# Shaping a minibinder for 3-dehydroquinate dehydratase

The target is 3-dehydroquinate dehydratase from Lactobacillus.

Target sequence: MNCEVRKITFDDGQVRDAFVNKQKSAAEILDYTAKLANSKHMMEWRLDCFENATQMNHVIELANEINENFPDLYLMITFRSQKNGGHTELDSEDAYLNLVKILIEFQLSDAVDIELNHTSDRVEDLIACAHRQNMHVSQSEF

Starting minibinder: MIVELDEEIVVVNVDGRVHIYYKNLILLVVDSKGNAAIIDPETGDVYYLNDDKDIKVERLGDGEYRVTEPDLDEPVVIIVR

In silico complex, binder last:
């Protein structure tokens, strides 16, 4: 089993080591999570690698299942847009921004990744929204 | 069909085709194709996940929204109290 680990720096200066979950199916995502949940690392869920990444009912269901089954796991959700190297194409920049808004407003994770190379007012609003929700933010530059 | 929401809910399933979520003062409507509408009941703002929006949201009044979608047999009226 290949374990990808990376260092996540949040916009408040906190740094955490994360296992990166790039699994495709819900079952594979949960299985990978279960194998690594007892480490002292957080998990970065690369949502763009999930086969149902644009079906928000499936995203919410799986996020809830992760949080319920692994309540001590510190979770960050990252949707890496296709323009920045991700695996799922969305119809527009607005679709990316709206997807991230759902992740934040529904409090699906402890932390969220926000790509900075989008419409600046929209990005600033998402960052403020995440902070209001007490979510940590990884601000990604490209 | 009328769906009344007086507290946060995990999900309401309409005809196995449309899922309605209400959390953190945000209303989310998702269909089986992945189309999604995000509704802020406080401001009345509506945002769509996809550019080709089969979901149509009409604000009927404060906290009241009519949702239509091609696979629904009839509109869903959502009332947030």
């Amino acid at each position: 089993m290949n374990c990808e680990v990376r260092k996540i720096t949040f916009d408040d200066g906190q740094v955490r080591d994360a296992f990166v979950n790039k699994q495709k199916s819900a079952a594979e995502i949960l299985d990978y999570t279960a194998k690594l949940a007892n480490s002292k690392h957080m998990m970065e869920w690369r949502l763009d690698c999930f086969e149902n990444a644009t079906q928000m009912n499936h995203v919410i269901e799986l996020a809830n299942e992760i949080n319920e089954n692994f309540p001590d796991l510190y979770l960050m959700i990252t949707f890496r847009s296709q323009k920045n190297g991700g695996h799922t194409e969305l119809d527009s920049e607005d679709a990316y921004l709206n997807l991230v808004k759902i992740l934040i407003e529904f409090q699906l994770s402890d932390a969220v990744d926000i790509e900075l190379n989008h419409t600046s007012d929209r990005v600033e609003d998402l960052i403020a929204c995440a902070h209001r929700q007490n979510m940590h933010v990884s601000q990604s530059e490209f | 069909m009328i769906v009344e929401l007086d507290e946060e809910i995990v999900v309401v399933n309409v005809d196995g085709r449309v899922h309605i979520y209400y959390k953190n003062l945000i209303l989310l409507v998702v269909d089986s194709k992945g189309n999604a509408a995000i509704i802020d009941p406080e401001t009345g703002d509506v945002y769509y996940l996809n550019d080709d929006k089969d979901i149509k949201v009409e604000r009927l009044g404060d906290g009241e929204y009519r949702v239509t979608e091609p696979d629904l047999d009839e509109p869903v009226v959502i009332i947030v109290r």

Every structure and binding effect described here is computed, and none has been measured.

## The binder's strands and their loops

What happens if the binder's isoleucine 26 goes to tyrosine on strand 4, with serine 32 to threonine and aspartate 51 to leucine in the loops? Predicted affinity decreases sharply, and the starting design stays. Ile26 originally rests against target Glu105 and Phe106, the backbone of Asp51 hydrogen-bonds to target Asp91, and Ser32 has no lasting partner. The model cannot place this mutant reliably, so the cause is unclear.

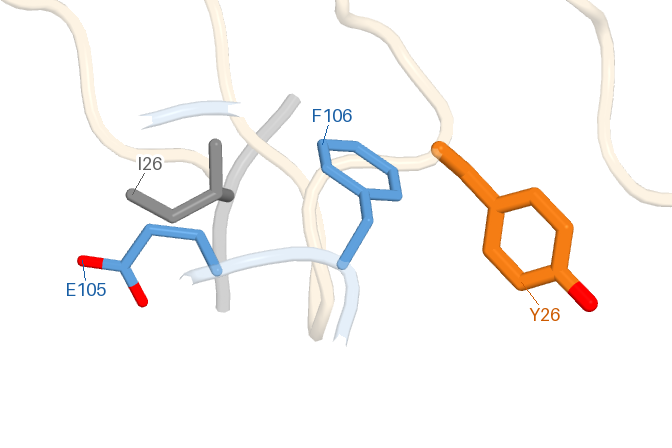
Isoleucine 26 to tyrosine, overlaid on the earlier pose, with the old side chain gray, the new one orange and target Glu105 and Phe106 blue. In every panel, a dashed line is a polar contact in that particular model; the discussion ignores those that don't recur across predictions.

How about changing tyrosine 22 to serine on strand 3, plus tyrosine 47 to valine and tyrosine 48 to phenylalanine on strand 6? This mutant is predicted to bind far worse and is dropped. Tyr22 and Tyr47 only graze target Phe106 and Asn98, respectively, while Tyr48 bonds to that asparagine through its backbone. No dependable complex emerges afterward, perhaps because the lost rings support the binder's own fold.

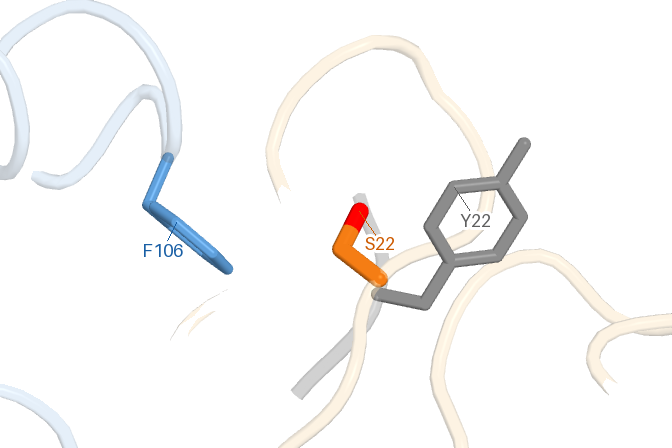
Tyrosine 22 to serine, overlaid on the earlier pose beside target Phe106.

What does a lone loop mutation, asparagine 24 to arginine, do? Predicted affinity is lower, so asparagine stays. Its compact amide hydrogen-bonds to target Gln133 and to both the backbone and side chain of target Glu105. Arginine could in principle pair with that glutamate, yet it finds no stable partner, which suggests that reach and geometry matter more here than charge.

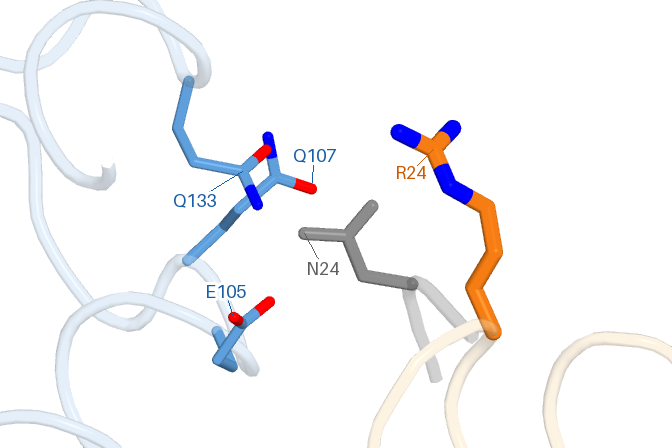
Asparagine 24 to arginine, with target Glu105, Gln107 and Gln133.

And asparagine 24 to histidine, together with isoleucine 26 to asparagine and, on strand 5, alanine 36 to leucine? By the model, this mutant is much less likely to bind, and it is set aside. It alters both Asn24's hydrogen-bonding group and Ile26's greasy contact with target Phe106, while adding bulk where Ala36 has no regular contact. With its placement uncertain, the effects cannot be separated.

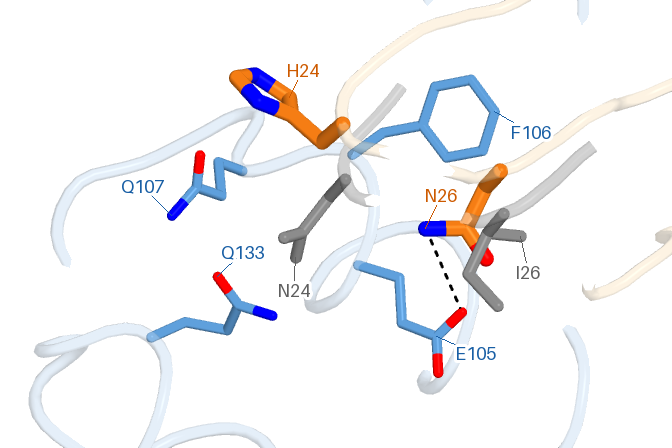
Asparagine 24 to histidine and isoleucine 26 to asparagine, with target Glu105, Phe106, Gln107 and Gln133.

What follows from histidine 19 to glutamine and tyrosine 21 to methionine on strand 3, plus aspartate 51 to alanine? Predicted affinity decreases, and none is kept. Both original rings lean on target Asn57. Gln19 hardly reaches it, and Met21 retains only target Ile60 and Phe106. Ala51 keeps the backbone bond to target Asp91 and adds packing there, but binder Asn24 loses its bond to the side chain of target Glu105. Those losses plausibly outweigh the gain.

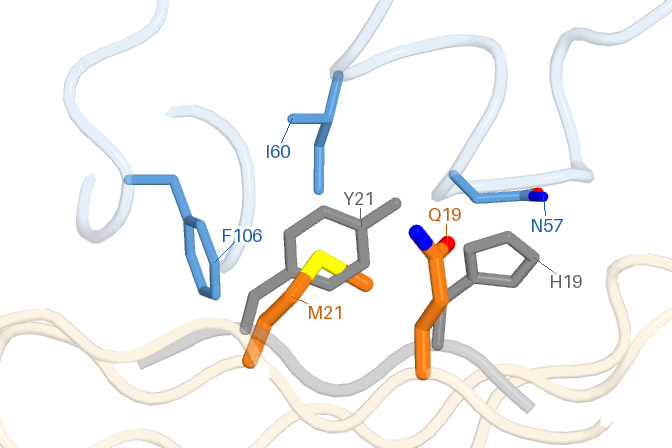
Tyrosine 21 to methionine and histidine 19 to glutamine, with target Asn57, Ile60 and Phe106.

## Strand 4 and the target's helices

How does the binder respond to lysine 23 to arginine on strand 3 and leucine 28 to glutamine on strand 4? It is predicted to bind much worse, so both are discarded. Lys23 lies against target Phe106 and bonds to its backbone, while Leu28 meets target Ile102 and Phe106. The mutant has no trustworthy docked position. Burying a polar amide against this hydrophobic patch is a likely cost, though arginine may contribute.

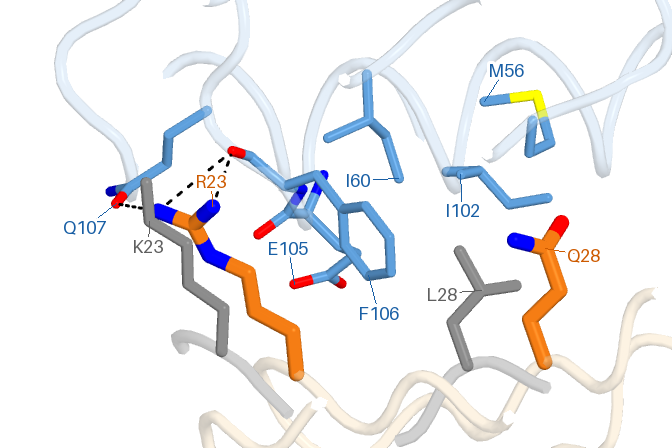
Lysine 23 to arginine and leucine 28 to glutamine, with target residues including Ile102 and Phe106.

What about isoleucine 26 to lysine with aspartate 51 to asparagine? Predicted affinity increases greatly, making this the best design so far. Lys26 preserves the packing against target Glu105 and Phe106, while Asn51 lets go of target Asp91. Binder Tyr47 settles onto target Asn98 and Ile102, and binder Asn24 onto target Gln107, although binder Tyr21, Asn24 and Leu49 also shed some contact. Adding a positive charge near a target glutamate and removing a negative one near a target aspartate could both help, and neither mutation can take sole credit.

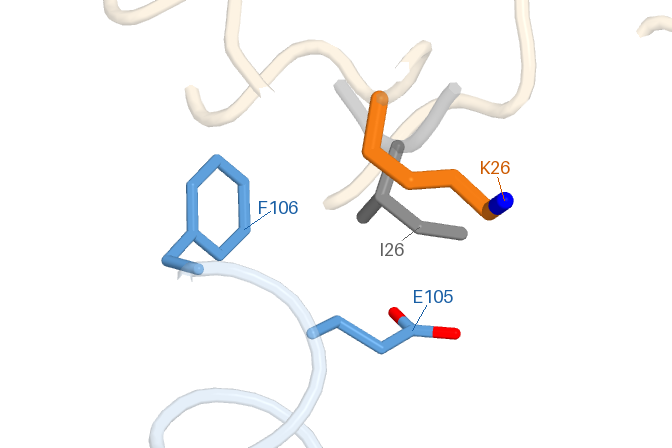
Isoleucine 26 to lysine, with target Glu105 and Phe106.

Further along strand 4, what does valine 30 to serine do? The mutant is predicted to bind better and becomes the best design so far. Valine presses on target Met56 and Asn57, whereas serine only brushes them. Binder His19 now hydrogen-bonds to target Asn57, and binder Tyr21 leaves that residue to bond with target Asn64 and touch target Phe106. The smaller side chain may give its neighbours room to settle.

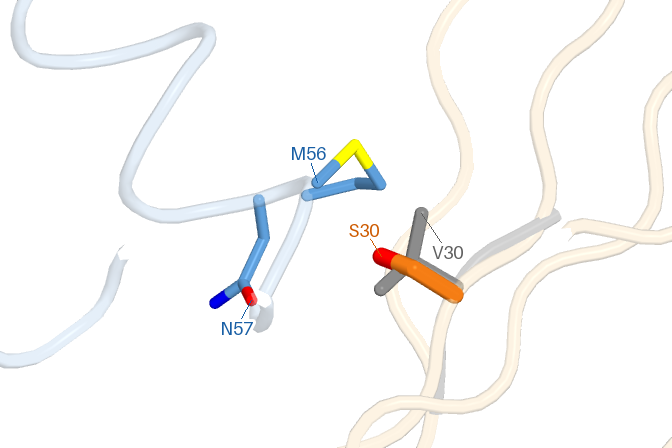
Valine 30 to serine, with target Met56 and Asn57.

## Strands 5 and 6 and their neighbours

What comes of alanine 36 to glycine on strand 5 and leucine 49 to methionine on strand 6? Predicted affinity is far lower, and the pair is rejected. Ala36 by now touches target Met56, a contact glycine loses. Met49 keeps target Met56 but trades target Leu99 for Ile102, and binder Tyr47 comes away from target Asn98 and Ile102. Both replacements are more flexible, which may loosen this face of the sheet.

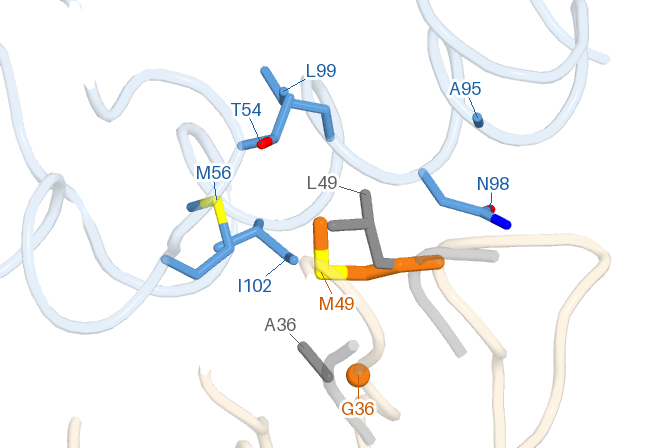
Leucine 49 to methionine and alanine 36 to glycine, with target residues including Met56, Leu99 and Ile102.

How do leucine 28 to threonine, serine 32 to tyrosine and, on strand 5, isoleucine 38 to leucine fare together? The model finds binding much less likely, so this mutant goes no further. Beforehand, Leu28 spans target Met56, Ile60, Ile102 and Phe106, Ile38 shares the latter pair, and Ser32 skims target Gln55. The new pose is unreliable, but threonine is probably too short and polar to fill Leu28's place.

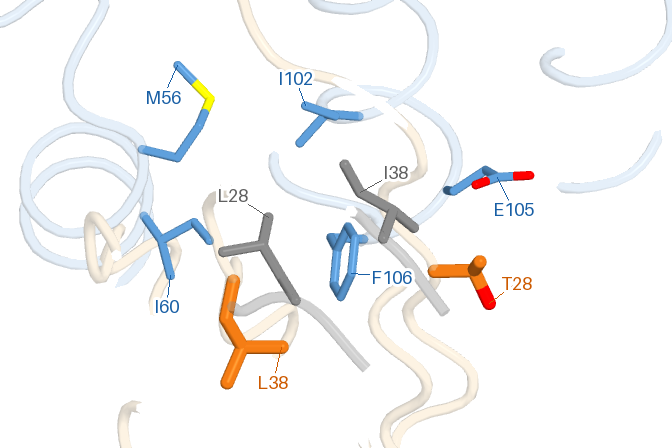
Leucine 28 to threonine and isoleucine 38 to leucine, overlaid on the earlier pose with target Met56, Ile60, Ile102, Glu105 and Phe106.

What if tyrosine 21 goes to aspartate and tyrosine 47 to phenylalanine? Predicted affinity decreases steeply, and both tyrosines stay. Asp21 keeps target Ile60 but loses target Phe106 and the bond to target Asn64. Tyr47 lies along target Asn98, Lys101, Ile102 and Glu105, hydrogen-bonding to the glutamate, whereas Phe47 holds only the lysine. Both the ring at 21 and the hydroxyl at 47 may matter.

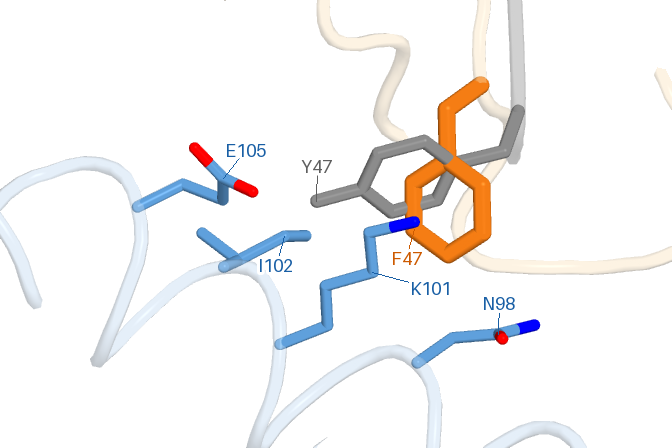
Tyrosine 47 to phenylalanine, with target Asn98, Lys101, Ile102 and Glu105.

Where do asparagine 24 to methionine, tyrosine 47 to tryptophan and leucine 49 to isoleucine lead? This mutant is predicted to bind far worse and is dropped. Met24 still touches target Gln107 but cannot reproduce the hydrogen bonds to target Glu105 and Gln133, and Trp47 retains only target Lys101. Ile49 adds target Asn98 and Ile102, yet binder Lys23 loses its bond to the target backbone. Greasier side chains seem a poor exchange for these polar links.

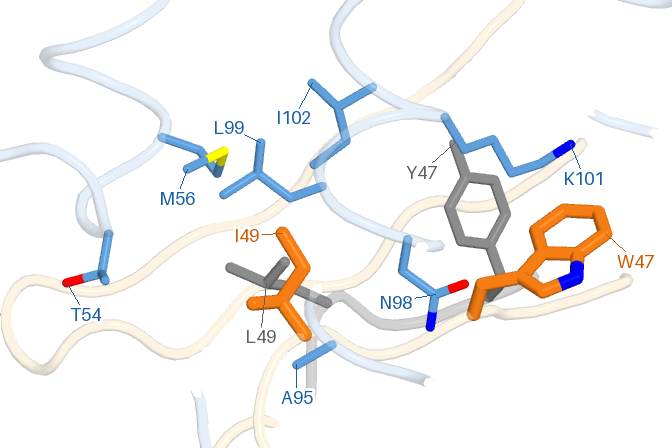
Leucine 49 to isoleucine and tyrosine 47 to tryptophan, with target residues including Met56, Asn98, Lys101 and Ile102.

What happens when isoleucine 38 to leucine comes with two loop mutations, valine 10 to aspartate and glutamate 69 to histidine? Predicted affinity is higher, and all three enter the best design so far. Leu38 keeps target Ile102 and Phe106 and extends to target Lys101 and Glu105, perhaps because it branches further from the backbone. Binder Asn24 regains its bond to the side chain of target Glu105, while binder His19 and Tyr21 lose their hydrogen bonds. Positions 10 and 69 make no lasting target contact, but indirect effects remain possible.

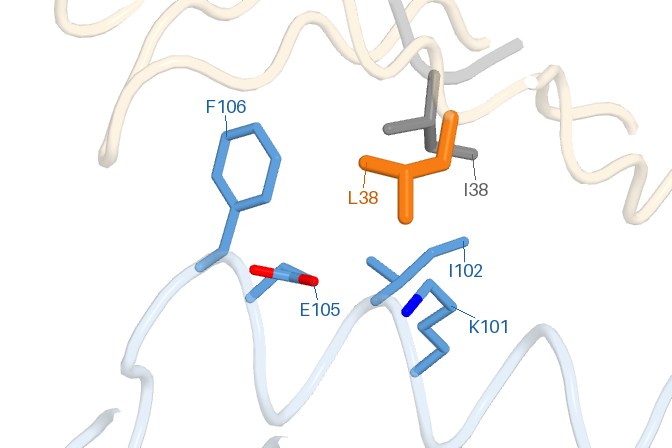
Isoleucine 38 to leucine, with target Lys101, Ile102, Glu105 and Phe106.

How about alanine 36 to valine, tyrosine 47 to tryptophan and tyrosine 48 to phenylalanine? Binding becomes far less likely by the model, and none is retained. Val36 presses on target Met56, which alanine now only grazes. Trp47 keeps target Asn98 and Lys101, and Phe48 keeps the backbone bond to target Asn98. Such similar contacts do not explain the loss.

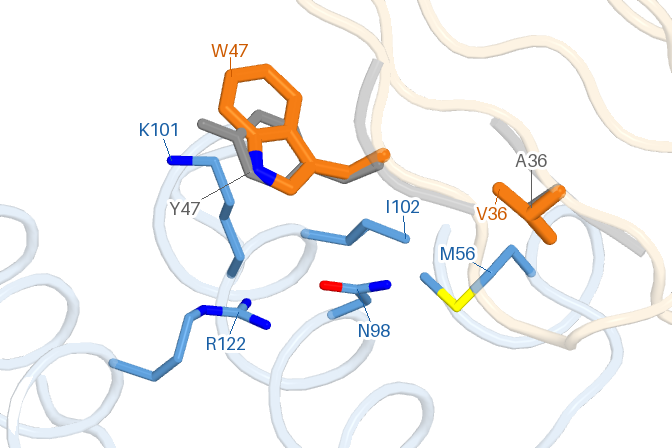
Tyrosine 47 to tryptophan and alanine 36 to valine, with target Met56, Asn98, Lys101, Ile102 and Arg122.

What is the effect of tyrosine 21 to tryptophan, lysine 26 to arginine and, in a loop, glycine 34 to tyrosine? Predicted affinity is much lower, so the best design so far stands. In that design, Tyr21 covers target Asn57, Ile60 and Phe106, Lys26 forms a salt bridge with target Glu105, and Gly34 skims target Thr54 and Gln55. Every replacement is larger, so crowding is plausible, but there is no convincing mutant pose to check.

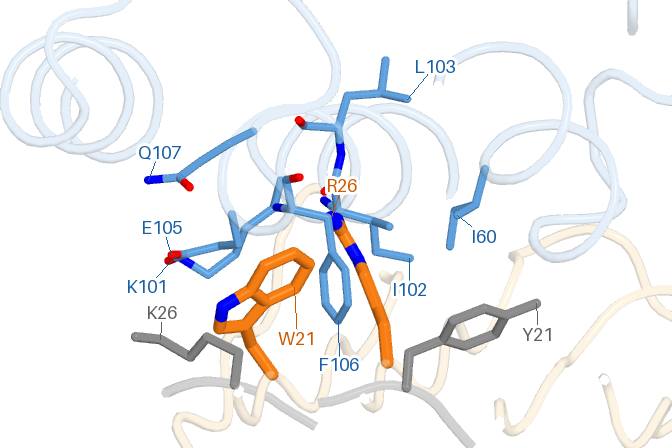
Lysine 26 to arginine and tyrosine 21 to tryptophan, overlaid on the earlier pose with target residues including Ile60, Glu105 and Phe106.

What does alanine 36 to valine do by itself? Predicted affinity decreases sharply, and alanine stays. Valine turns faint contact with target Met56 and Ile102 into real packing. Meanwhile, binder Asn24 loses its bond to the side chain of target Glu105, binder Leu38 leaves target Lys101, and binder Tyr47 leaves target Asn98. The extra bulk may act as a wedge, although the earlier Val36 mutant shows no such losses.

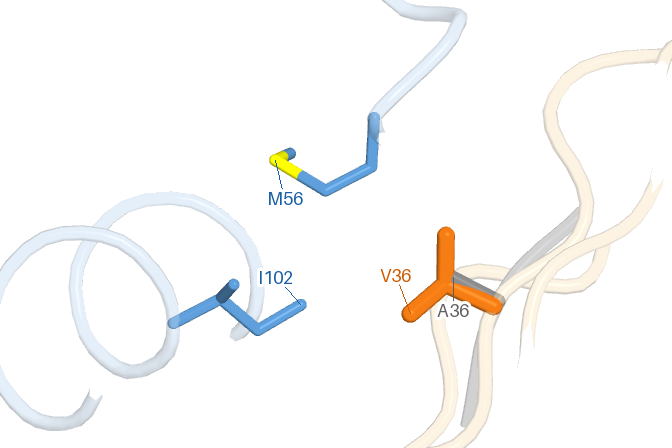
Alanine 36 to valine, with target Met56 and Ile102.

## The loops at the rim

What if serine 32 and glycine 34, in the loop between strands 4 and 5, both go to tyrosine? The mutant is predicted to bind much worse and is discarded. Ser32 lightly touches target Gln55 and Asn57, and Gly34 target Thr54 and Gln55. The model settles on no clear complex afterward. Large rings may not fit here, or the turn may need glycine's flexibility.

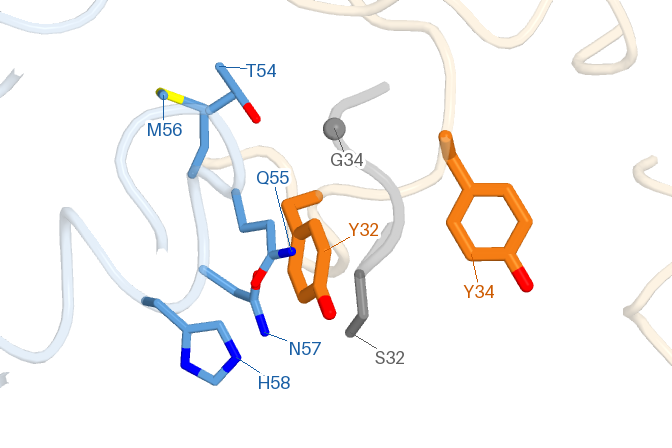
Serine 32 to tyrosine and glycine 34 to tyrosine, overlaid on the earlier pose beside target Thr54 through His58.

And serine 32 to aspartate alone? Predicted affinity is essentially unchanged, so serine remains. Asp32 hydrogen-bonds to target Asn57 and, through its backbone, to target Gln55. At an exposed rim, such bonds may merely replace those already made with water.

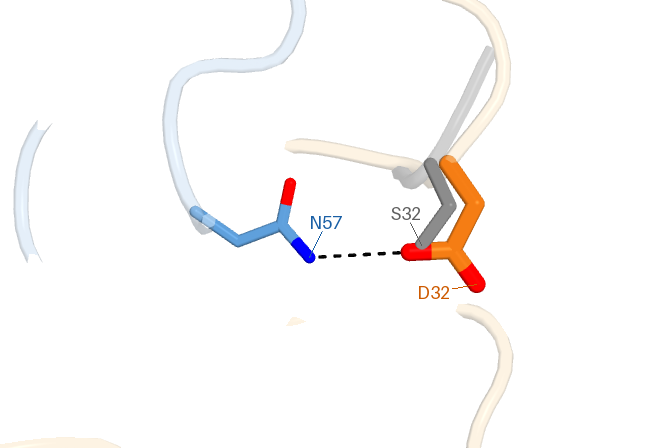
Serine 32 to aspartate, with target Asn57.

What does lysine 53 to asparagine do in the loop after strand 6? The mutant is predicted to bind about as well and is not adopted. Neither side chain steadily engages the target, which fits the neutral result. Elsewhere, binder Ala36 gains packing with target Met56 while binder Leu49 loses target Ala95.

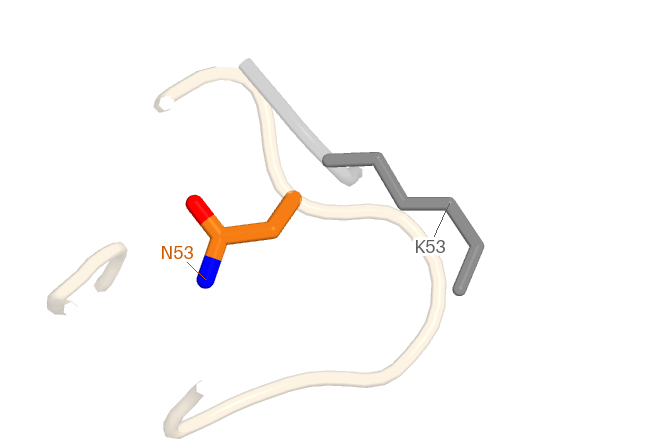
Lysine 53 to asparagine, with no target residue near enough to draw.

## The whole interface

The best design overall carries valine 10 to aspartate, isoleucine 26 to lysine, valine 30 to serine, isoleucine 38 to leucine, aspartate 51 to asparagine and glutamate 69 to histidine. It is predicted to bind far better than the start, with a confidently modelled interface.

Final minibinder: MIVELDEEIDVVNVDGRVHIYYKNLKLLVSDSKGNAALIDPETGDVYYLNNDKDIKVERLGDGEYRVTHPDLDEPVVIIVR

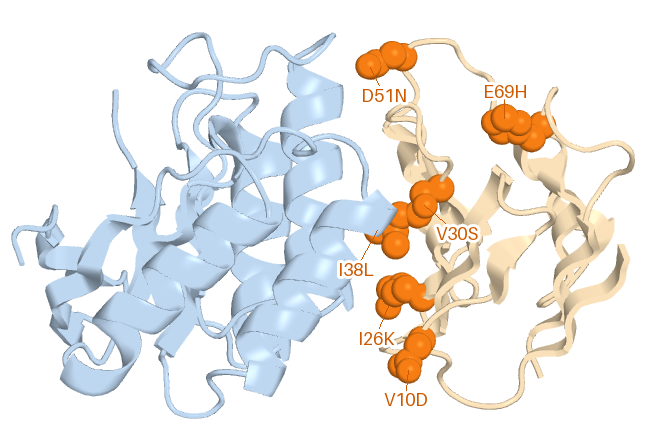
The final complex, with the target pale blue, the binder pale orange and side chains that differ from the start as orange spheres.

The predictions favor a hydrophobic centre laid across the target's helices. Binder Leu28 and Leu38 cover target Ile102 and Phe106, and binder Leu49 meets target Met56, Ala95 and Leu99. Rings flank them, with binder His19 on target Asn57, binder Tyr21 on target Asn57, Ile60 and Phe106, and binder Tyr47 on target Asn98 and Lys101.

Around that centre, they favor well-placed polar groups. Binder Asn24 bonds to target Glu105 and Gln133, binder Lys23 to the backbone of target Phe106, and the backbone of binder Tyr48 to target Asn98. Lysine at 26 and neutral asparagine at 51, favored as a pair, face the target's acidic Glu105 and Asp91.

They also favor small side chains at binder positions 30 and 36. The clearest things to avoid, each tested alone, are valine at 36 and arginine at 24. Combined mutants also argue against polar residues at 28, tryptophan at 21 or 47, and large rings at 32 and 34. On this target, an added contact does not by itself raise predicted affinity, so each mutation is best judged by what happens across the whole interface.